# Side-chain requirements for a nanobody against GrpE

A surface that mixes exposed hydrocarbon with amides and charges of both signs poses a chemical problem: a binder must cover the nonpolar groups without leaving their polar neighbours short of partners. The site examined here, on the GrpE protein of Candidatus Uhrbacteria, is such a surface. The binder is a nanobody of 113 residues. All structures and binding outcomes below come from computation, and none is measured.

Target sequence: MTDANDEVVSDGTVNDEGAGSAVNGGRPTLEEQNAEYLAGWKRALADYENLQKRNSEARDDDRRRVRINMAQELLPVVDNFDQAIKFAPTEVPDNLKSWFAGIQHIARQFEEVLKSLGVEPIKAVGEAFNPNIHESGGSKFDESKPEHEVIEELIKGWKLGEIVLRPSKVIVNEK

Starting nanobody: QVQLVESGGGLVQPGRSLRLSCAASGYDLSSIAVAWYRQAPGKQRELVASIFSTGLTFYADSVKGRFTISRDNGKNTVYLQMNSLKPEDTAVYYCNVDANDYWGQGTQVTVSS

Folding the sequences together gives this model.
Amino acid sequence: MTDANDEVVSDGTVNDEGAGSAVNGGRPTLEEQNAEYLAGWKRALADYENLQKRNSEARDDDRRRVRINMAQELLPVVDNFDQAIKFAPTEVPDNLKSWFAGIQHIARQFEEVLKSLGVEPIKAVGEAFNPNIHESGGSKFDESKPEHEVIEELIKGWKLGEIVLRPSKVIVNEK
Amino acid sequence: QVQLVESGGGLVQPGRSLRLSCAASGYDLSSIAVAWYRQAPGKQRELVASIFSTGLTFYADSVKGRFTISRDNGKNTVYLQMNSLKPEDTAVYYCNVDANDYWGQGTQVTVSS
């Protein structure tokens, strides 16, 4: 490629764009070359910006997948604490009350870790049964409550934003 | 909250085996933790074994290695396989999901020569 003055000093005529135009004896003018390079640069810039956008979206997806995977590894631990607490008697012996309260506090700390990942519990008891977020694990009849209301939660459900990580397993009122 | 029905008890000789069953209707047992308890005459009810919805199991030291708790989700049943039975295992056996809930009739296990 010749430099900016590779052509004989001319009358100052500057040709416009036109890739492959033979306006000046089969050779593009400086203006035609500039237009061609500008178009190529704009195309490359657009391609670069599109690639950066796709990379950013892929990174966001990866971060979300990591949070989901971490949360899913913690769910059995949270479930085990919830279920172990159900085996404790209503009247915990006085010499074990502080120990039992400590265990309950640790269980709540695991739920706070889930919250720090953006993972929140699905509302269950008192809600109308919704198969998108609840899964039936049985039914009872309770005359005092609406038909198809969730009356008991067997296993907590969890969500990250709109993504249901796991539906709540529930008992539904059937009249 | 959940009512469970125990079965499978009986009179057996020492060293023999029994399998107890714990069944529920209307509830999916795979979604809840189930425990076996036993109560000998004049003694407090004690935890024997438990199985969680996650598959995690626990055993009292007195039965570890001899008893196995398991779940058959297809039959909606929890089992307690009791091997190498001893006279000390004589008790009424109960299954339950919440120590503060209703206790059923239980099933009698008697180990005697």

Numbering is sequential along each chain and follows no antibody scheme. In the starting model, CDR2 lies against a helical stretch of the target bearing N80, Q83, A84 and F87, while CDR1 reaches strand residues E152, L154, K169 and I171. Each mutant is made from the running best, initially the starting design, and compared with it.

## 1. S31R and S53D

Combining S31R in CDR1 with S53D in CDR2 gives a far poorer predicted binder. Originally, S31 hydrogen-bonds to target K169 beside L154 and I155, and S53 hydrogen-bonds to target Q83. The mutant has no reliable pose. Arginine may be repelled by K169, and aspartate by nearby target D79, but the effects cannot be separated.

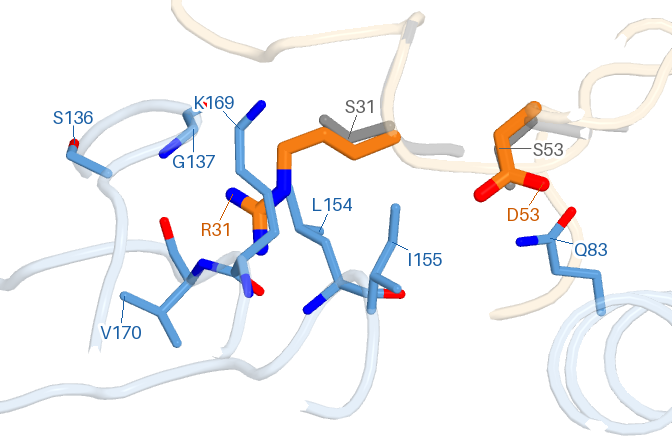
S31R and S53D, laid onto the earlier pose near Q83, L154 and K169, with old side chains gray, new ones orange and target residues blue. Each close-up shows one of several predicted models, with close polar atoms joined by dashes; only those that persist from model to model count as bonds in the text.

## 2. F52S

The CDR2 substitution F52S ranks far worse. The phenylalanine ring covers target N80, Q83, A84 and F87, and with serine the model cannot place the binder confidently. A small polar side chain presumably leaves this helical patch uncovered. The starting design remains the running best.

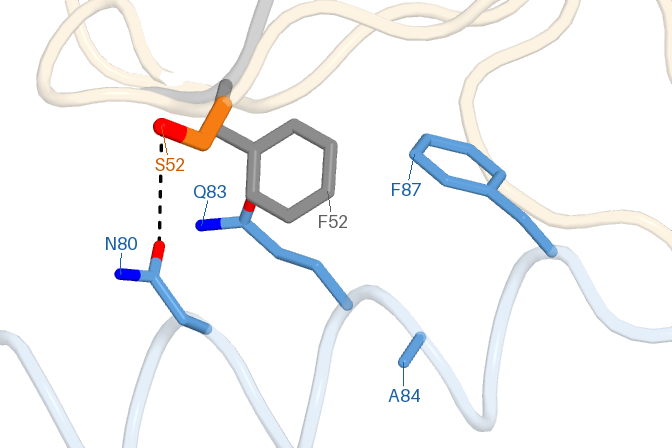
F52S beside target N80, Q83, A84 and F87.

## 3. I32V and D98G

With I32V in CDR1 and D98G in CDR3, the prediction is essentially unchanged. Valine keeps the isoleucine's contact with target L154, and glycine exchanges a marginal approach to K86 for one to F87. Binder N100 and Y102 gain hydrogen bonds to target E152 and K140, respectively, without net benefit. Neither substitution is kept.

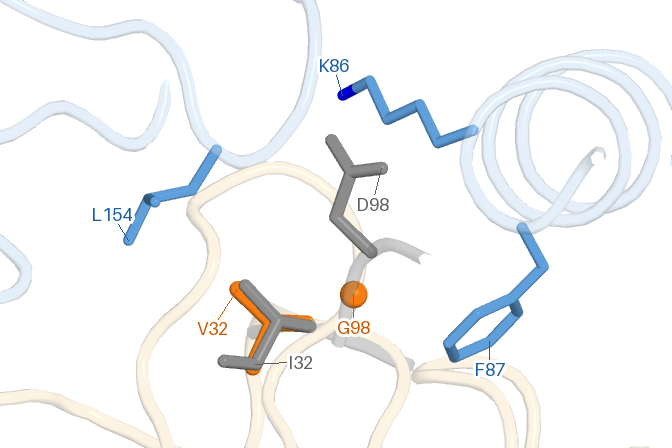
I32V and D98G with target K86, F87 and L154.

## 4. D98N and Y102Q

The CDR3 pair D98N and Y102Q outperforms the starting design in silico. Whereas D98 only grazes target K86, N98 rests against both K86 and L154. Y102 has no persistent contact, and Q102 merely brushes target K140. CDR1 contacts also shift. A neutral amide may settle beside leucine more readily than a carboxylate, although the gain belongs to the pair. Both substitutions enter the running best.

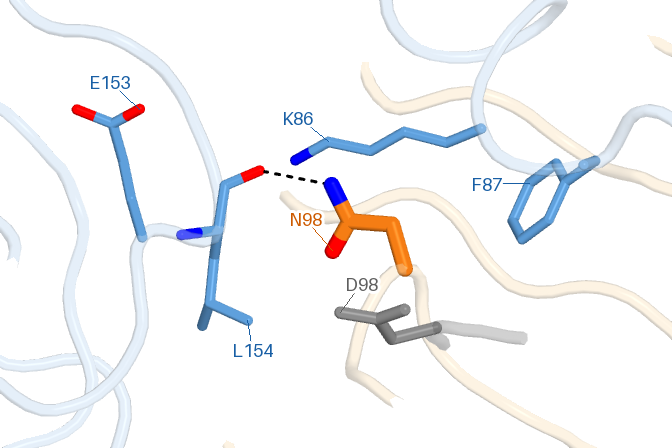
D98N near target K86, E153 and L154, with the old binder laid onto the new pose.

## 5. F52E and S53M

Introducing F52E and S53M into CDR2 puts the mutant far behind in the prediction. No dependable pose replaces the ring's helical contacts and the serine's hydrogen bonding to target Q83. As with F52S, loss of the ring is a plausible cause, now with a charge facing A84 and F87. Methionine may contribute too.

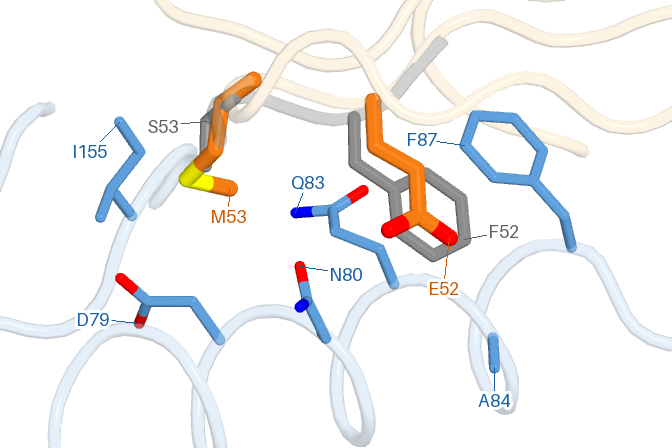
F52E and S53M near target D79, N80, Q83 and F87.

## 6. S53Y and N98G

The mutant carrying S53Y in CDR2 and N98G in CDR3 scores below the running best. Tyrosine retains the backbone hydrogen bond to target Q83, loses the serine's side-chain bond, and adds bonds to D79 and R166 and contact with I155. Glycine gives up the asparagine's packing against target K86 and L154. The losses apparently outweigh the new contacts, and the mutant is set aside.

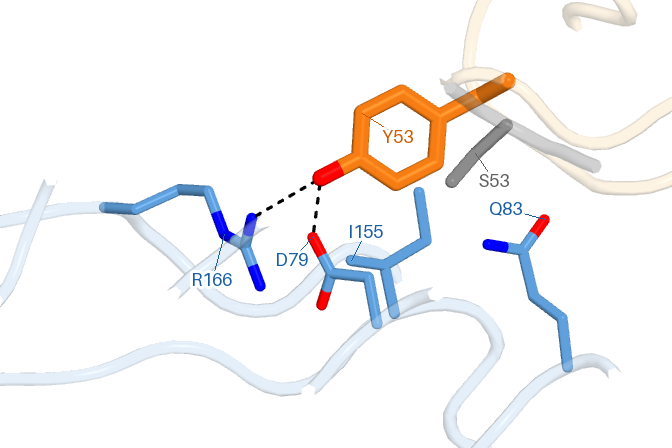
S53Y among target D79, Q83, I155 and R166.

## 7. S50Y and N100R

Together, S50Y in CDR2 and N100R in CDR3 underperform by a wide margin in silico. Both serine and tyrosine at position 50 touch target F87. N100 skims target K140 and E152, whereas arginine finds no lasting partner, and binder V2 and I32 also lose contacts. Added bulk may disturb the fit, but these modest changes do not explain so large a drop.

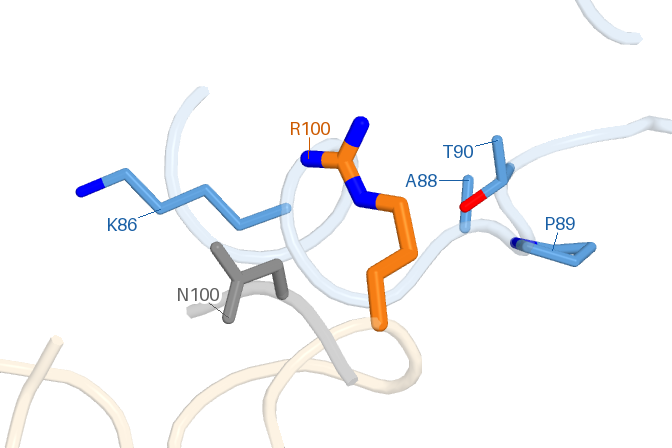
N100R near target K86, A88, P89 and T90, with the old binder laid onto the new pose.

## 8. T57I

T57I, in CDR2, yields a better predicted binder and is carried forward. Neither threonine nor isoleucine makes steady contact with the target, and the only addition is between binder A99 and target K86. An indirect effect on the binder's conformation is possible, but the contacts leave the gain largely unexplained.

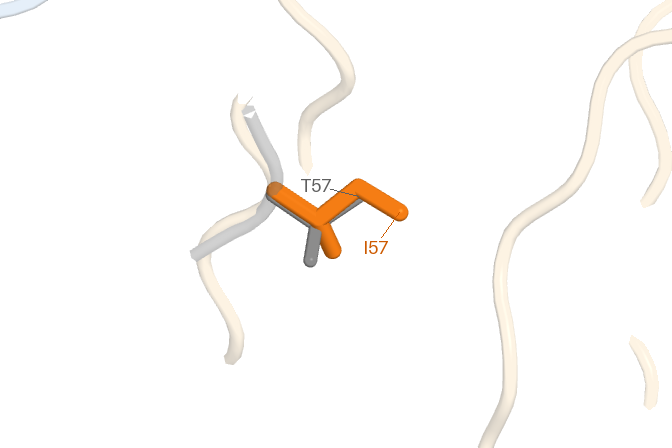
T57I, with no target residue close enough to be drawn.

## 9. F52Y and L56F

The CDR2 substitutions F52Y and L56F rank worse than the running best. Y52 covers the same helical residues as phenylalanine, but F56 largely loses the leucine's contact with target N80. Farther away, binder N98 loses its hold on target K86, E153 and L154, and binder D101 approaches the like-charged target E152. These distant changes may account for the decline, despite added CDR1 contacts.

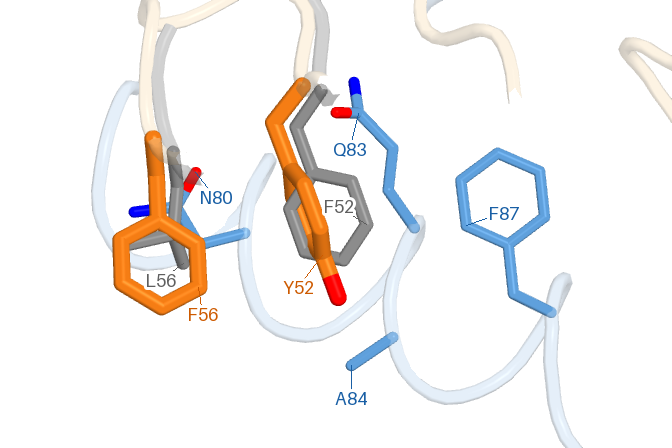
F52Y and L56F with target N80, Q83, A84 and F87.

## 10. I32P and A99G

With I32P in CDR1 and A99G in CDR3, the mutant comes out ahead in the prediction. Proline keeps the contact with target L154 but drops that with K169, and glycine largely withdraws from the alanine's partners, K86 and F87. Binder G26 gains a backbone hydrogen bond to target S139, and Y27 engages E152 and L154, while V2 and Q102 lose contacts. Proline restricts a backbone and glycine frees it, so the pair may reseat the loops. Both join the running best.

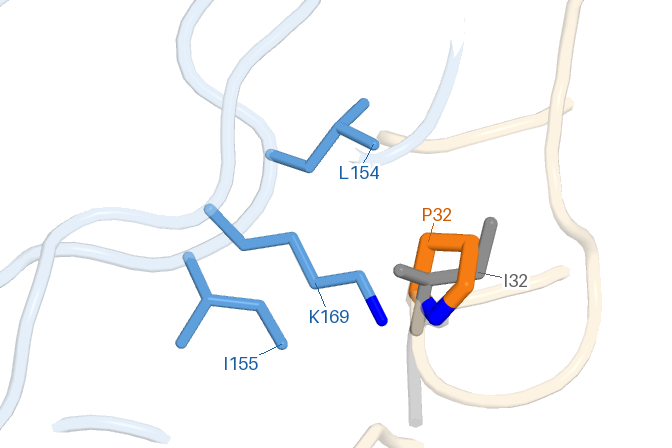
I32P beside target L154, I155 and K169.

## 11. V34T and F52Y

V34T in CDR1, combined with F52Y in CDR2, scores level with the running best. Position 34 remains at the fringe of target F87, and Y52 preserves the ring's contacts, although binder Y37 no longer rests against F87. Tyrosine thus seems tolerable at position 52, which weakens the case against it in mutant 9. Neither substitution is adopted.

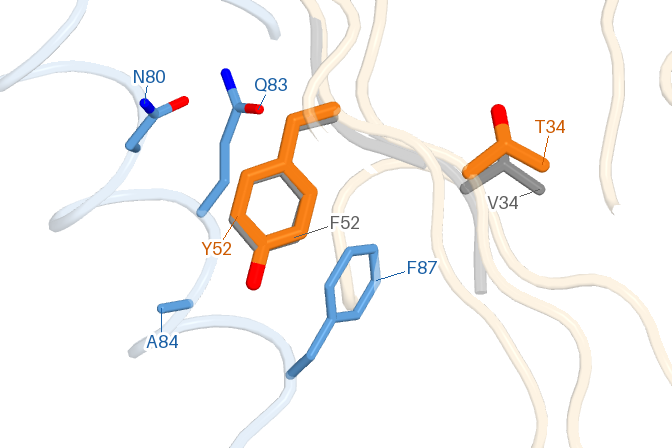
V34T and F52Y near target N80, Q83, A84 and F87.

## 12. G26S and L56Y

Pairing G26S in CDR1 with L56Y in CDR2 leaves the ranking about the same. The hydrogen bond from position 26 to target S139 survives, as suits a bond between backbones. Y56 retreats from target N80, while binder Q102 regains a bond to K140. The leucine's contact appears dispensable here, but the running best stands.

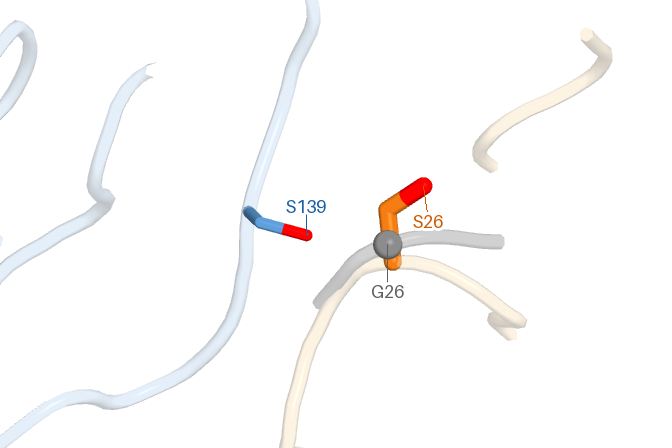
G26S next to target S139.

## 13. Y27W and T54L

The mutant with Y27W in CDR1 and T54L in CDR2 is a much poorer predicted binder. Y27 hydrogen-bonds to target E152 and lies against L154 and I171, whereas tryptophan keeps only I171. Leucine retains the threonine's contact with target P76 but, lacking a hydroxyl, loses the hydrogen bond to N80. Binder Y37 and N98 also lose bonds to F87 and K86, respectively. Either substitution could be responsible.

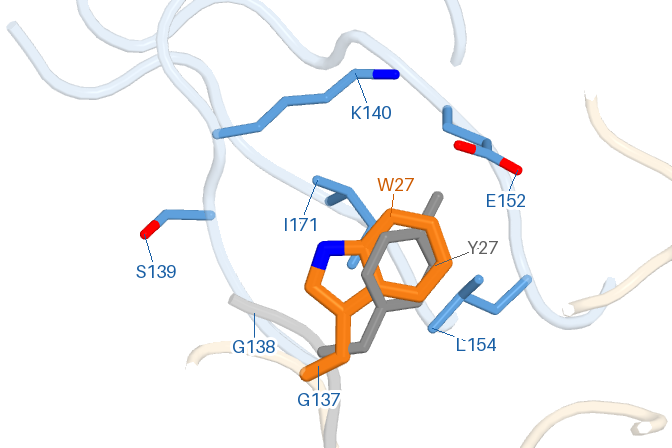
Y27W near target K140, E152, L154 and I171.

## 14. Y27L

Y27L alone, in CDR1, ranks on a par with the running best and is not retained. Like tryptophan, leucine touches only target I171, so the tyrosine's contacts with E152 and L154 appear expendable. This directs suspicion in mutant 13 toward T54L or the bulk of tryptophan.

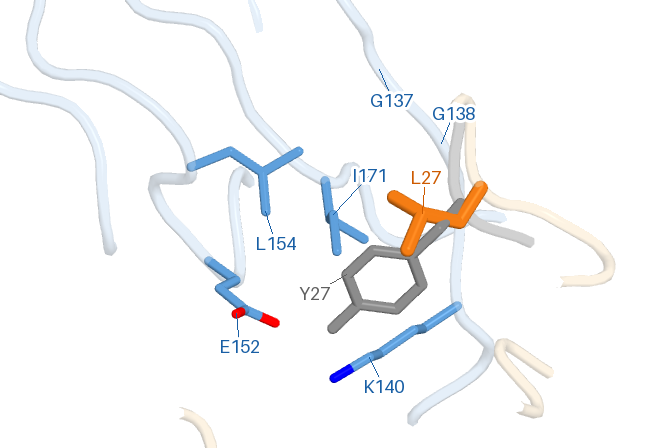
Y27L near target E152, L154 and I171.

## 15. Y27D

At the same CDR1 position, Y27D scores far below the running best. Aspartate keeps none of the tyrosine's contacts, and binder V2, G26 and N98 lose interactions with target K140, S139 and K86, respectively. A short carboxylate probably fails to cover I171 and may be repelled by E152. Given the leucine result, nonpolar surface seems to matter more here than hydrogen bonding.

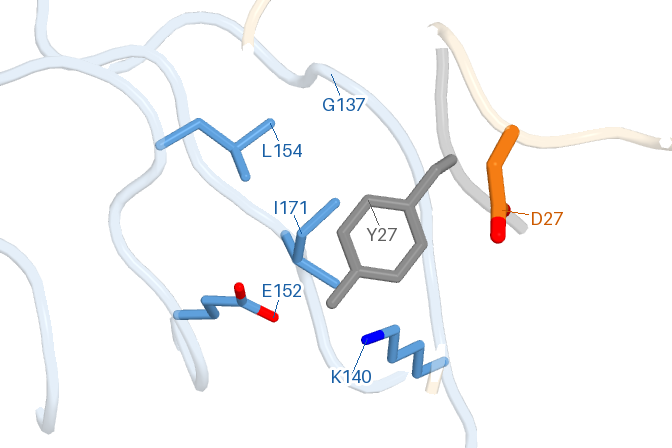
Y27D near target K140, E152, L154 and I171.

## The resulting design

The best design overall is mutant 10, which carries I32P, T57I, D98N, A99G and Y102Q. It ranks far better than the starting nanobody, and its interface is predicted with confidence.

Final nanobody: QVQLVESGGGLVQPGRSLRLSCAASGYDLSSPAVAWYRQAPGKQRELVASIFSTGLIFYADSVKGRFTISRDNGKNTVYLQMNSLKPEDTAVYYCNVNGNDQWGQGTQVTVSS

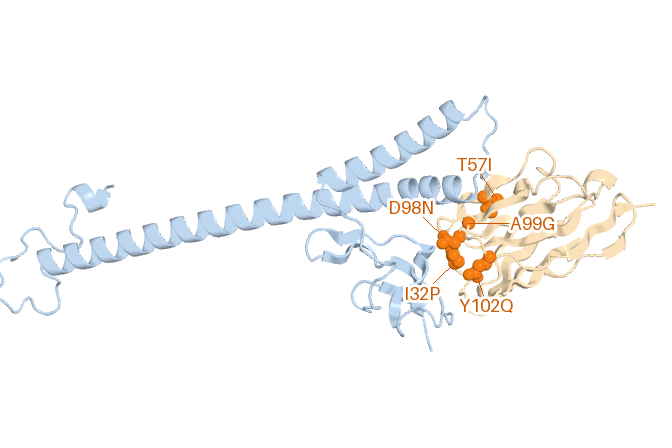
The final complex, with the target pale blue, the binder pale orange and side chains that differ from the start as orange spheres.

## What the target asks of a binder

On the helical face, the predictions favor an aromatic ring at binder position 52, covering target N80, Q83, A84 and F87. Phenylalanine serves and tyrosine can be tolerated. Binder A33, A35, Y37 and S50 complete the cover of F87.

On the strands, they favor an uncharged, largely nonpolar side chain at binder position 27, tyrosine or leucine, against target I171. Binder G26 and D28 pair with the target backbone at S139 and G137, and D28 forms a salt bridge with K169. In the final model, binder N98 spans the two regions, hydrogen-bonding to target K86, E152 and the E153 backbone.

The predictions also favor retaining the small hydroxyl residues S31, S53 and T54, which bond to target K169, Q83 and N80, although none is tested alone. Likewise, P32 with G99 and N98 with Q102 are supported only as pairs, while I57 helps on its own without steady target contact.

The clearest things to avoid are serine at position 52 and aspartate at position 27. Paired substitutions further caution against charge at positions 31, 52, 53 and 100, and against added bulk at positions 27, 50, 53 and 54.